Scientist: The target is a DinB family protein from a Chloroflexota bacterium: MPYDEPADLIASAEATIDTIALLLGDISEEVGDTPGAWSIAQILNHLLDTERRYFARVRRLRTESQPQMKVMPDADVTRLTALQAWKLFYKLRQRHIRLLRSLKPGEWRRSGTLSPIGKVTIAGIIRHMSAHDAAHTAQIARRLSGRPG

The starting binder is a nanobody: QVQLVESGGGLVQAGDSLRLSCAASGRSISTYIMAWFRQAPGKEREFVAAIDASGRDPYYADSVRGRFTISKDNAKNTVNLRMNSLKSEDTAIYYCAADSDNDLFRIVYPKAYDYWGQGTQVTVSS

The predicted pose of the binder on its target:
Amino acid sequence: MPYDEPADLIASAEATIDTIALLLGDISEEVGDTPGAWSIAQILNHLLDTERRYFARVRRLRTESQPQMKVMPDADVTRLTALQAWKLFYKLRQRHIRLLRSLKPGEWRRSGTLSPIGKVTIAGIIRHMSAHDAAHTAQIARRLSGRPG
Amino acid sequence: QVQLVESGGGLVQAGDSLRLSCAASGRSISTYIMAWFRQAPGKEREFVAAIDASGRDPYYADSVRGRFTISKDNAKNTVNLRMNSLKSEDTAIYYCAADSDNDLFRIVYPKAYDYWGQGTQVTVSS
């Protein structure tokens, strides 16, 4: 269906970094806290760690025939400043977008397994990435407005 | 902020079908990964099925693949689990869960889920 098209998925991936850049503006290394919620630095480190996982899986689906992958119990391990995490996330997302733009239309259906959850495709992974992006972009916006949650 | 209430459990015979429903309130589930977990006596909660925010990409544990179907009805704000060919080893309390993070790589882990229902008992007699 229309919002399932490769062009829409790529546009969503681009919009994420454009939107976060606008939200952050010219942030310094210090960003205010909201008690009981993730800081901006925690959110950006999470996005970076998750981007690494998405990119690695997409690369394998592109280059291997039906790769057998695992849902690793990956913890968020990165502890960078907000600015450092943002810069690395931005750089990696741009590489990821370049990879997605290089896909032939049929390659979006390339599949493998992601044990124990089962079959995944490149398109499916990017749909999840888009939803994950949106959730955390909204989270950043709430923190910058001073709102809880 | 999301409240989840399961229904549809009960006592059935092996081979029967059963449909569980999870009614959500407080927020639309259209932006959440929704999942079903189950817990048998003396065991840890285990992943059964999940469906992505869009409702298009379902995922299943190996033990239920081909027998169970997860679906999402955004108009009714519900998630359903159709369970066919039930076995005694499917006996458990079934829980609905919602994840606002939308992290595909964590959907099998209970820790990923922010909101949980109270559970509904499914008992499959031989």

Where do they meet?

Colleague: On target helices bearing Arg53, Tyr54, Arg127, His128 and His136, with neighbouring strands and loops, mainly through the binder's CDR2 and CDR3. Numbering is sequential along each chain, without an antibody scheme. Every structure and binding outcome here is computed, not measured. Each trial modifies the template, the best design so far.

Scientist: Is the Y59R, Y109D version a better binder than the start?

Colleague: Yes, it is predicted to be better, and becomes the template. In CDR2, Tyr59 lay against target Ile117 and His128, hydrogen-bonding to the histidine. Arg59 keeps Ile117 and bonds to the backbone of target Ile117 and Lys119, while binder Asp57 takes up a bond to His128. In CDR3, Asp109 loses the tyrosine's contacts with target Val71 and Pro73. Arginine's reach may explain the gain, but neither mutation is tested alone.

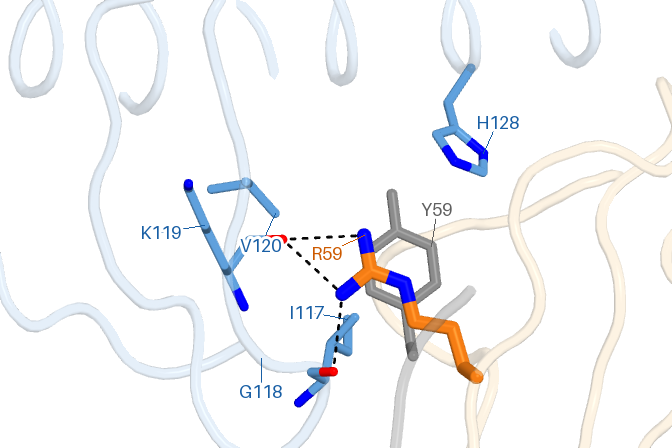
Y59R beside target Ile117, Lys119 and His128, with the old side chain gray, the new one orange and target residues blue. Throughout, dashed lines are the polar contacts of just the one model drawn; the text goes by what most predictions agree on, which may be fewer bonds.

Scientist: Can A53L with R59E be regarded as beneficial?

Colleague: No, it is predicted to be highly detrimental, with no reliable pose. Glutamate cannot donate the bonds Arg59 makes to the target backbone, and leucine adds bulk where binder Ala53 grazes target Ala131. Either could be responsible.

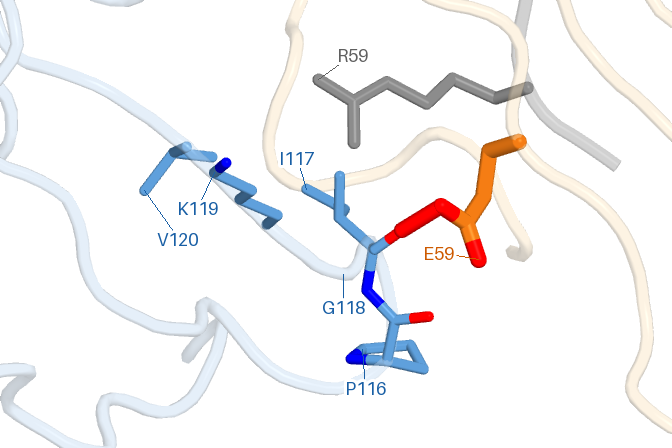
R59E near target Ile117, Gly118 and Lys119.

Scientist: Does the S54Y, D101V variant bind more tightly?

Colleague: No, far less tightly in the prediction, and its placement is uncertain. Valine cannot keep binder Asp101's hydrogen bonds to target His46, His132 and His136. Tyrosine may also crowd target Arg127, which binder Ser54 only brushes.

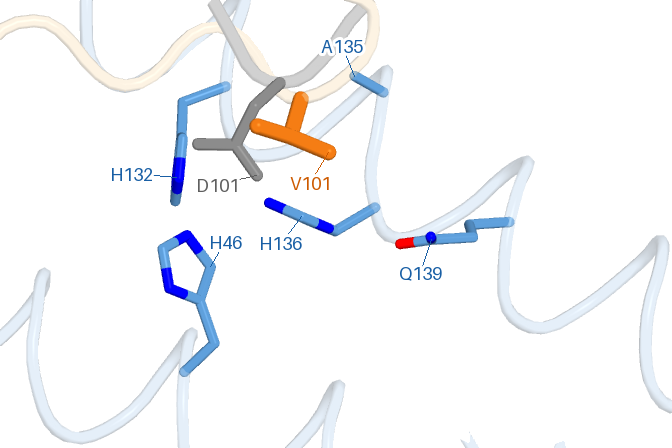
D101V near target His46, His132 and His136.

Scientist: After D103T and L104V, does binding go down?

Colleague: Yes, predicted binding falls sharply, leaving no convincing complex. In CDR3, Asp103 has only glancing contacts, but Leu104 rests on target Ile117 and His128. The shorter valine may not reach them, though threonine could share the blame.

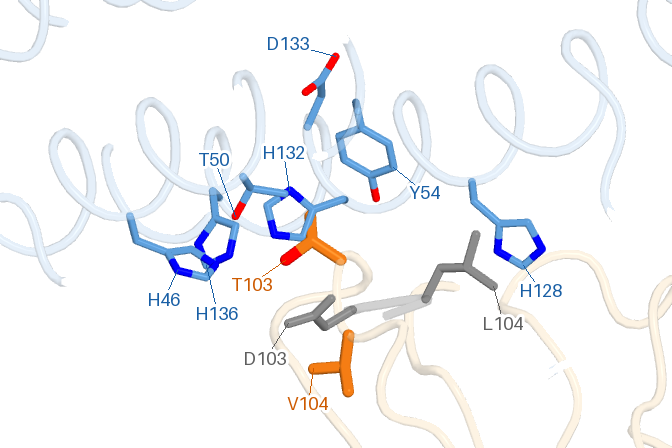
L104V and D103T, laid onto the earlier pose, near target Tyr54, His128 and His132.

Scientist: Would you expect R106L with D109N to help?

Colleague: No, it should hinder engagement badly, and the model cannot settle on a pose. Neither CDR3 residue steadily touches the target in the template, so the contacts don't explain this.

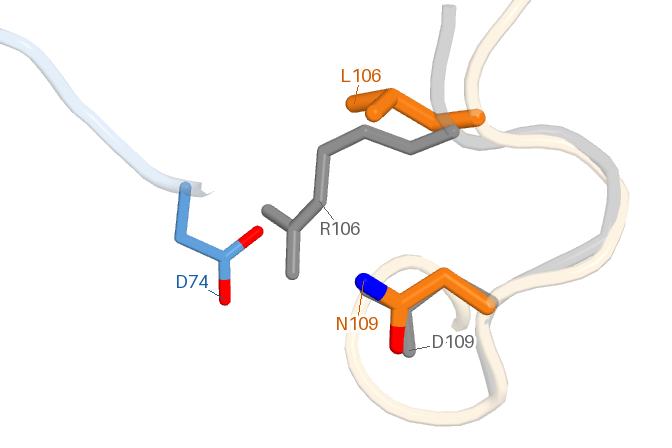
R106L and D109N, laid onto the earlier pose, with target Asp74.

Scientist: What does I33N with D101F do to binding?

Colleague: It strengthens predicted binding, and both mutations join the template. Phe101 trades aspartate's histidine bonds for packing against target Ala135, His136 and Gln139. A broad ring may cover this helix surface as valine could not. In CDR1, Asn33 just reaches target His128, where isoleucine had no lasting contact. Binder Asn102 also gains a bond to target Ala131's backbone, and Leu104 meets target Ile125. The credit belongs to the pair.

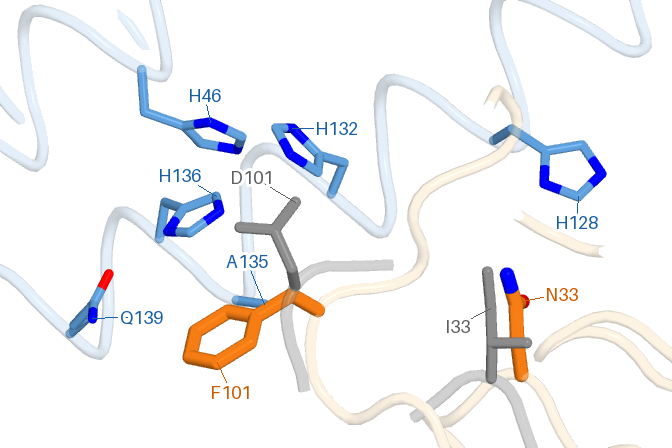
D101F and I33N near target His128, Ala135, His136 and Gln139.

Scientist: Is the N33A, R59F version a better binder?

Colleague: No, it is predicted to be much poorer, with no trustworthy pose. Binder Asn33 has little contact to lose, while phenylalanine cannot replace Arg59's backbone bonds. Tyrosine was tolerated here, so the missing hydrogen-bond donor is a likelier problem than the ring, though alanine may contribute.

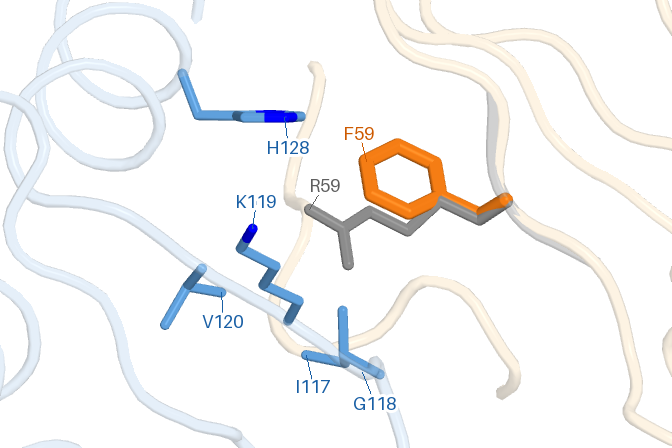
R59F, laid onto the earlier pose, near target Ile117, Lys119 and His128.

Scientist: Is D103N with F105V beneficial?

Colleague: No, it is computed to be very detrimental, and the binder finds no clear position. Binder Asp103 only skims target His132, but Phe105 nestles among target Arg53, Tyr54, Val71 and Leu114. Valine probably leaves much of that space empty, although the lost charge could also matter.

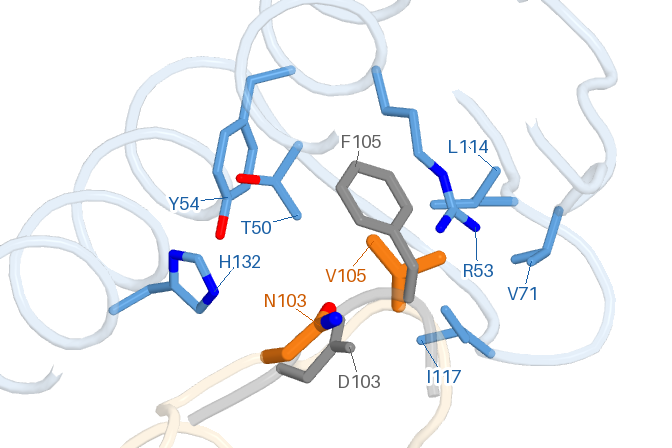
F105V and D103N, laid onto the earlier pose, near target Arg53, Tyr54, Val71 and Leu114.

Scientist: Does the R56H variant bind more tightly?

Colleague: No, modelled binding is far weaker, without a dependable pose. Arg56 in CDR2 forms a salt bridge with target Asp4, despite sitting near the positive target Arg127. Histidine is shorter and mostly neutral, so losing the bridge plausibly outweighs any relief from repulsion.

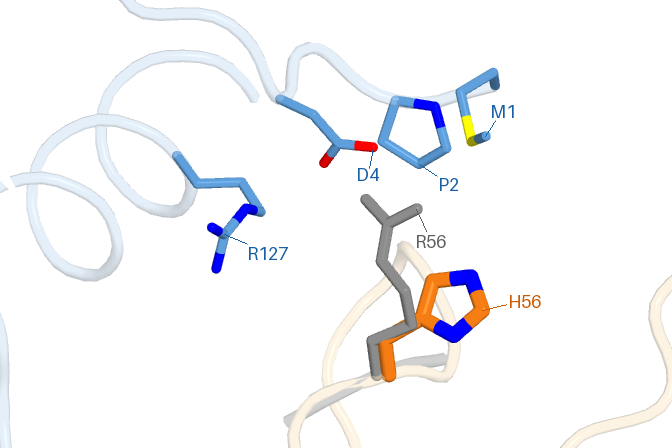
R56H, laid onto the earlier pose, near target Asp4 and Arg127.

Scientist: After D52V and A53R, does binding drop?

Colleague: Yes, steeply in the prediction, and the docking becomes uncertain. Binder Asp52 lies against target His128, and Ala53 is close to target Ala131. Removing an acid and adding a bulky base probably suits neither the space nor the nearby target Arg127.

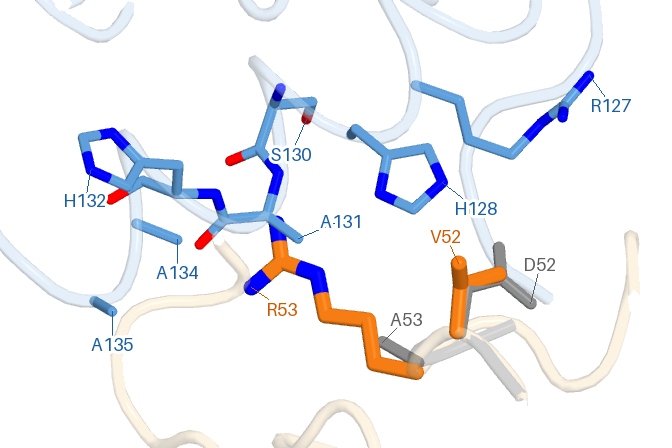
D52V and A53R, laid onto the earlier pose, near target Arg127, His128 and Ala131.

Scientist: Would you expect R56I with F105L to help?

Colleague: No, it should hinder engagement severely; no credible pose emerges. Isoleucine cannot bridge to target Asp4, and leucine lacks Phe105's flat face. Since replacing binder Arg56 alone is already damaging, this says little about leucine.

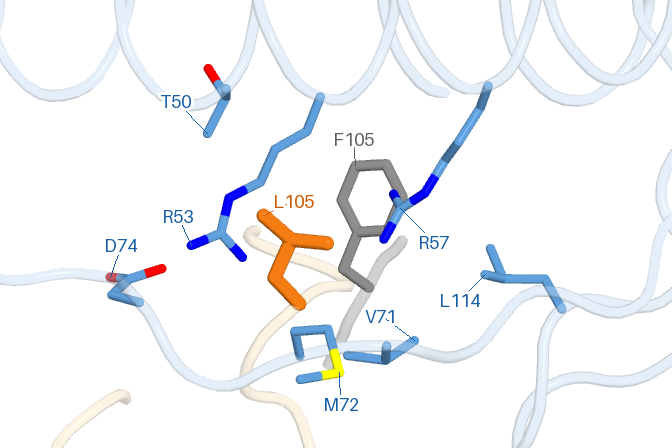
F105L near target Arg53, Arg57, Val71 and Leu114.

Scientist: What does N102Y with F105T do?

Colleague: It greatly weakens predicted binding and leaves the pose unresolved. Binder Asn102 fits against target Ala131 and bonds to its backbone, where tyrosine may be too large. Threonine is small and polar, probably a poor substitute for the ring beside target Tyr54 and Leu114.

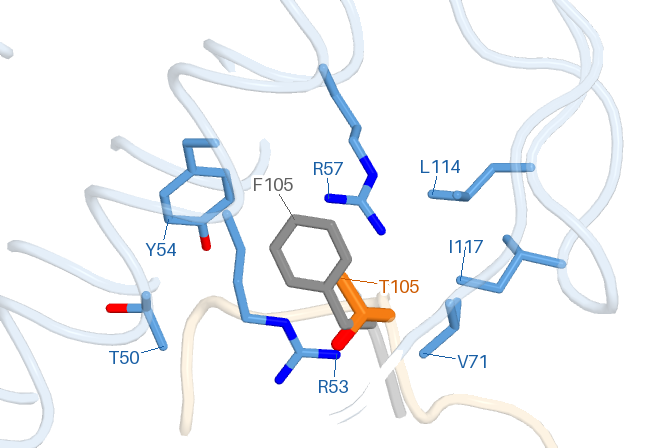
F105T, laid onto the earlier pose, near target Arg53, Tyr54 and Leu114.

Scientist: Is the F101R, F105W version a better binder?

Colleague: No, it is predicted to be far poorer, with no firm placement. Arginine puts a flexible, charged chain where Phe101 covers target Ala135 and His136. Tryptophan stays aromatic but may overfill Phe105's space. Their effects cannot be separated.

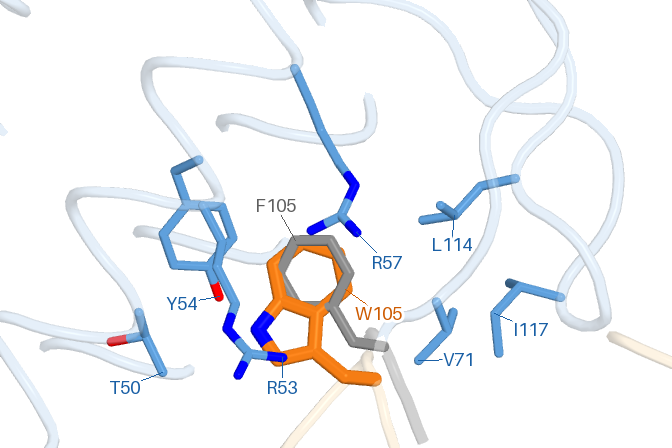
F105W near target Arg53, Tyr54, Val71 and Leu114.

Scientist: Can L104R with F105L be considered beneficial?

Colleague: No, it is expected to be strongly detrimental, and the modelled complex is unreliable. Binder Leu104 sits against target Ile117, Ile125 and His128, a largely nonpolar spot where burying a charge is probably costly. The neighbouring ring is lost as well.

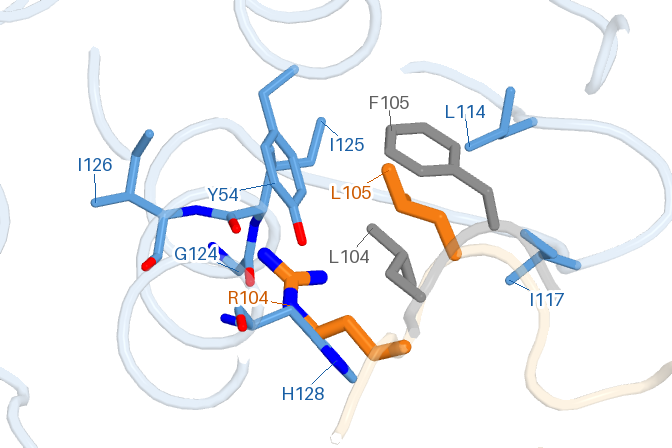
F105L and L104R, laid onto the earlier pose, near target Leu114, Ile117, Ile125 and His128.

Scientist: Does the L104F variant bind more tightly?

Colleague: Yes, it is predicted to bind more tightly, and becomes the template. Phe104 keeps leucine's contacts with target Ile117, Ile125 and His128 and adds target Val120. Binder Asp57 also settles against His128. This mutation stands alone, so it earns the credit, probably by filling the hydrophobic pocket more completely.

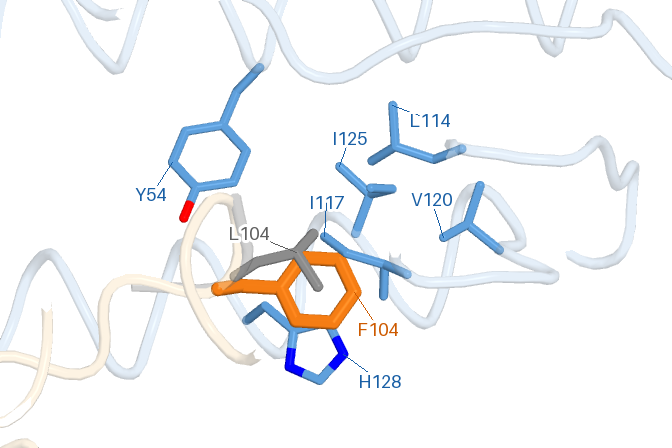
L104F near target Ile117, Val120, Ile125 and His128.

Scientist: After F104V and V108Y, does binding go down?

Colleague: Yes, computed binding drops heavily, with no well-defined pose. Valine again probably underfills the pocket, while tyrosine may crowd target Pro116, on which binder Val108 rests.

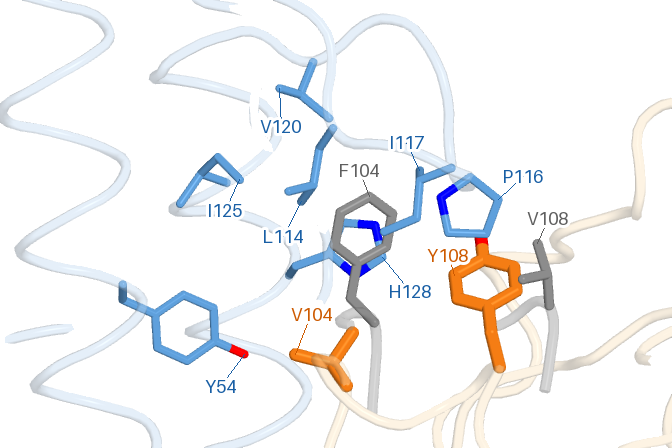
F104V and V108Y near target Pro116, Ile117, Val120 and Ile125.

Scientist: Would you expect N102G with F104L to help?

Colleague: No, it should hinder engagement greatly, and the pose is again doubtful. Restoring leucine presumably gives up target Val120, but the previous template docks with leucine there. This variant differs from that one only by Gly102, which points to Asn102's importance, perhaps through its bond to target Ala131 or by steadying CDR3.

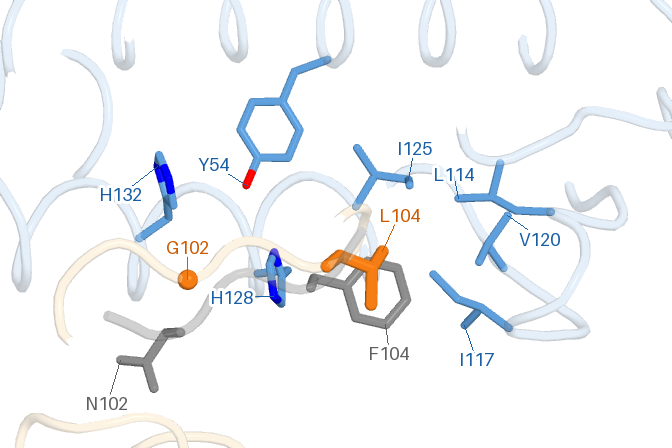
F104L and N102G near target Val120, Ile125, His128 and His132.

Scientist: Which design is best overall?

Colleague: The one carrying I33N, Y59R, D101F, L104F and Y109D: QVQLVESGGGLVQAGDSLRLSCAASGRSISTYNMAWFRQAPGKEREFVAAIDASGRDPRYADSVRGRFTISKDNAKNTVNLRMNSLKSEDTAIYYCAADSFNDFFRIVDPKAYDYWGQGTQVTVSS

It is predicted to bind far better than the start, with a confidently modelled interface.

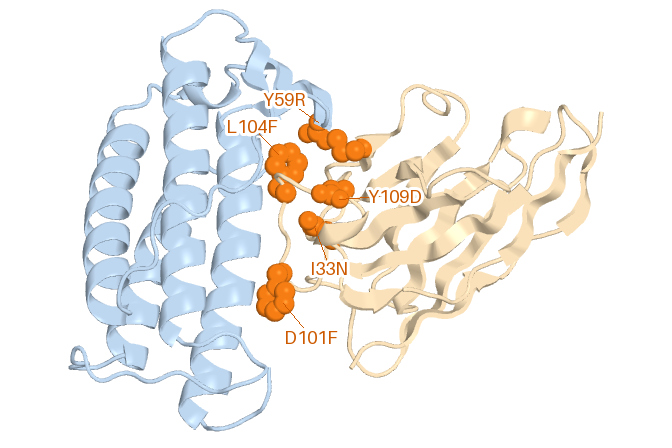
The final complex, with the target pale blue, the binder pale orange and side chains that differ from the start as orange spheres.

Scientist: So what does this target want from a binder?

Colleague: The predictions favor an aromatic CDR3: Phe101 on the target helix at Ala135, His136 and Gln139, Phe104 in the pocket of Ile117, Val120, Ile125 and His128, and Phe105 among Arg53, Tyr54, Arg57, Val71 and Leu114. Binder Asn102 supplies a compact hydrogen-bonding side chain at target Ala131, while Ile107 and Val108 cover target Ile117 and Pro116.

In CDR2 they favor long, basic side chains at 56, for target Asp4, and at 59, for the backbone of target Ile117 and Lys119. Acidic Asp52 pairs with target Arg127, and Asp57 bonds to target His128.

They argue against replacing either arginine or Asn102, shrinking or charging the phenylalanine positions, and adding bulk at binder positions 53 or 105. Most of these warnings come from paired mutations, so the evidence is firmest for Phe104, Arg56 and Asn102.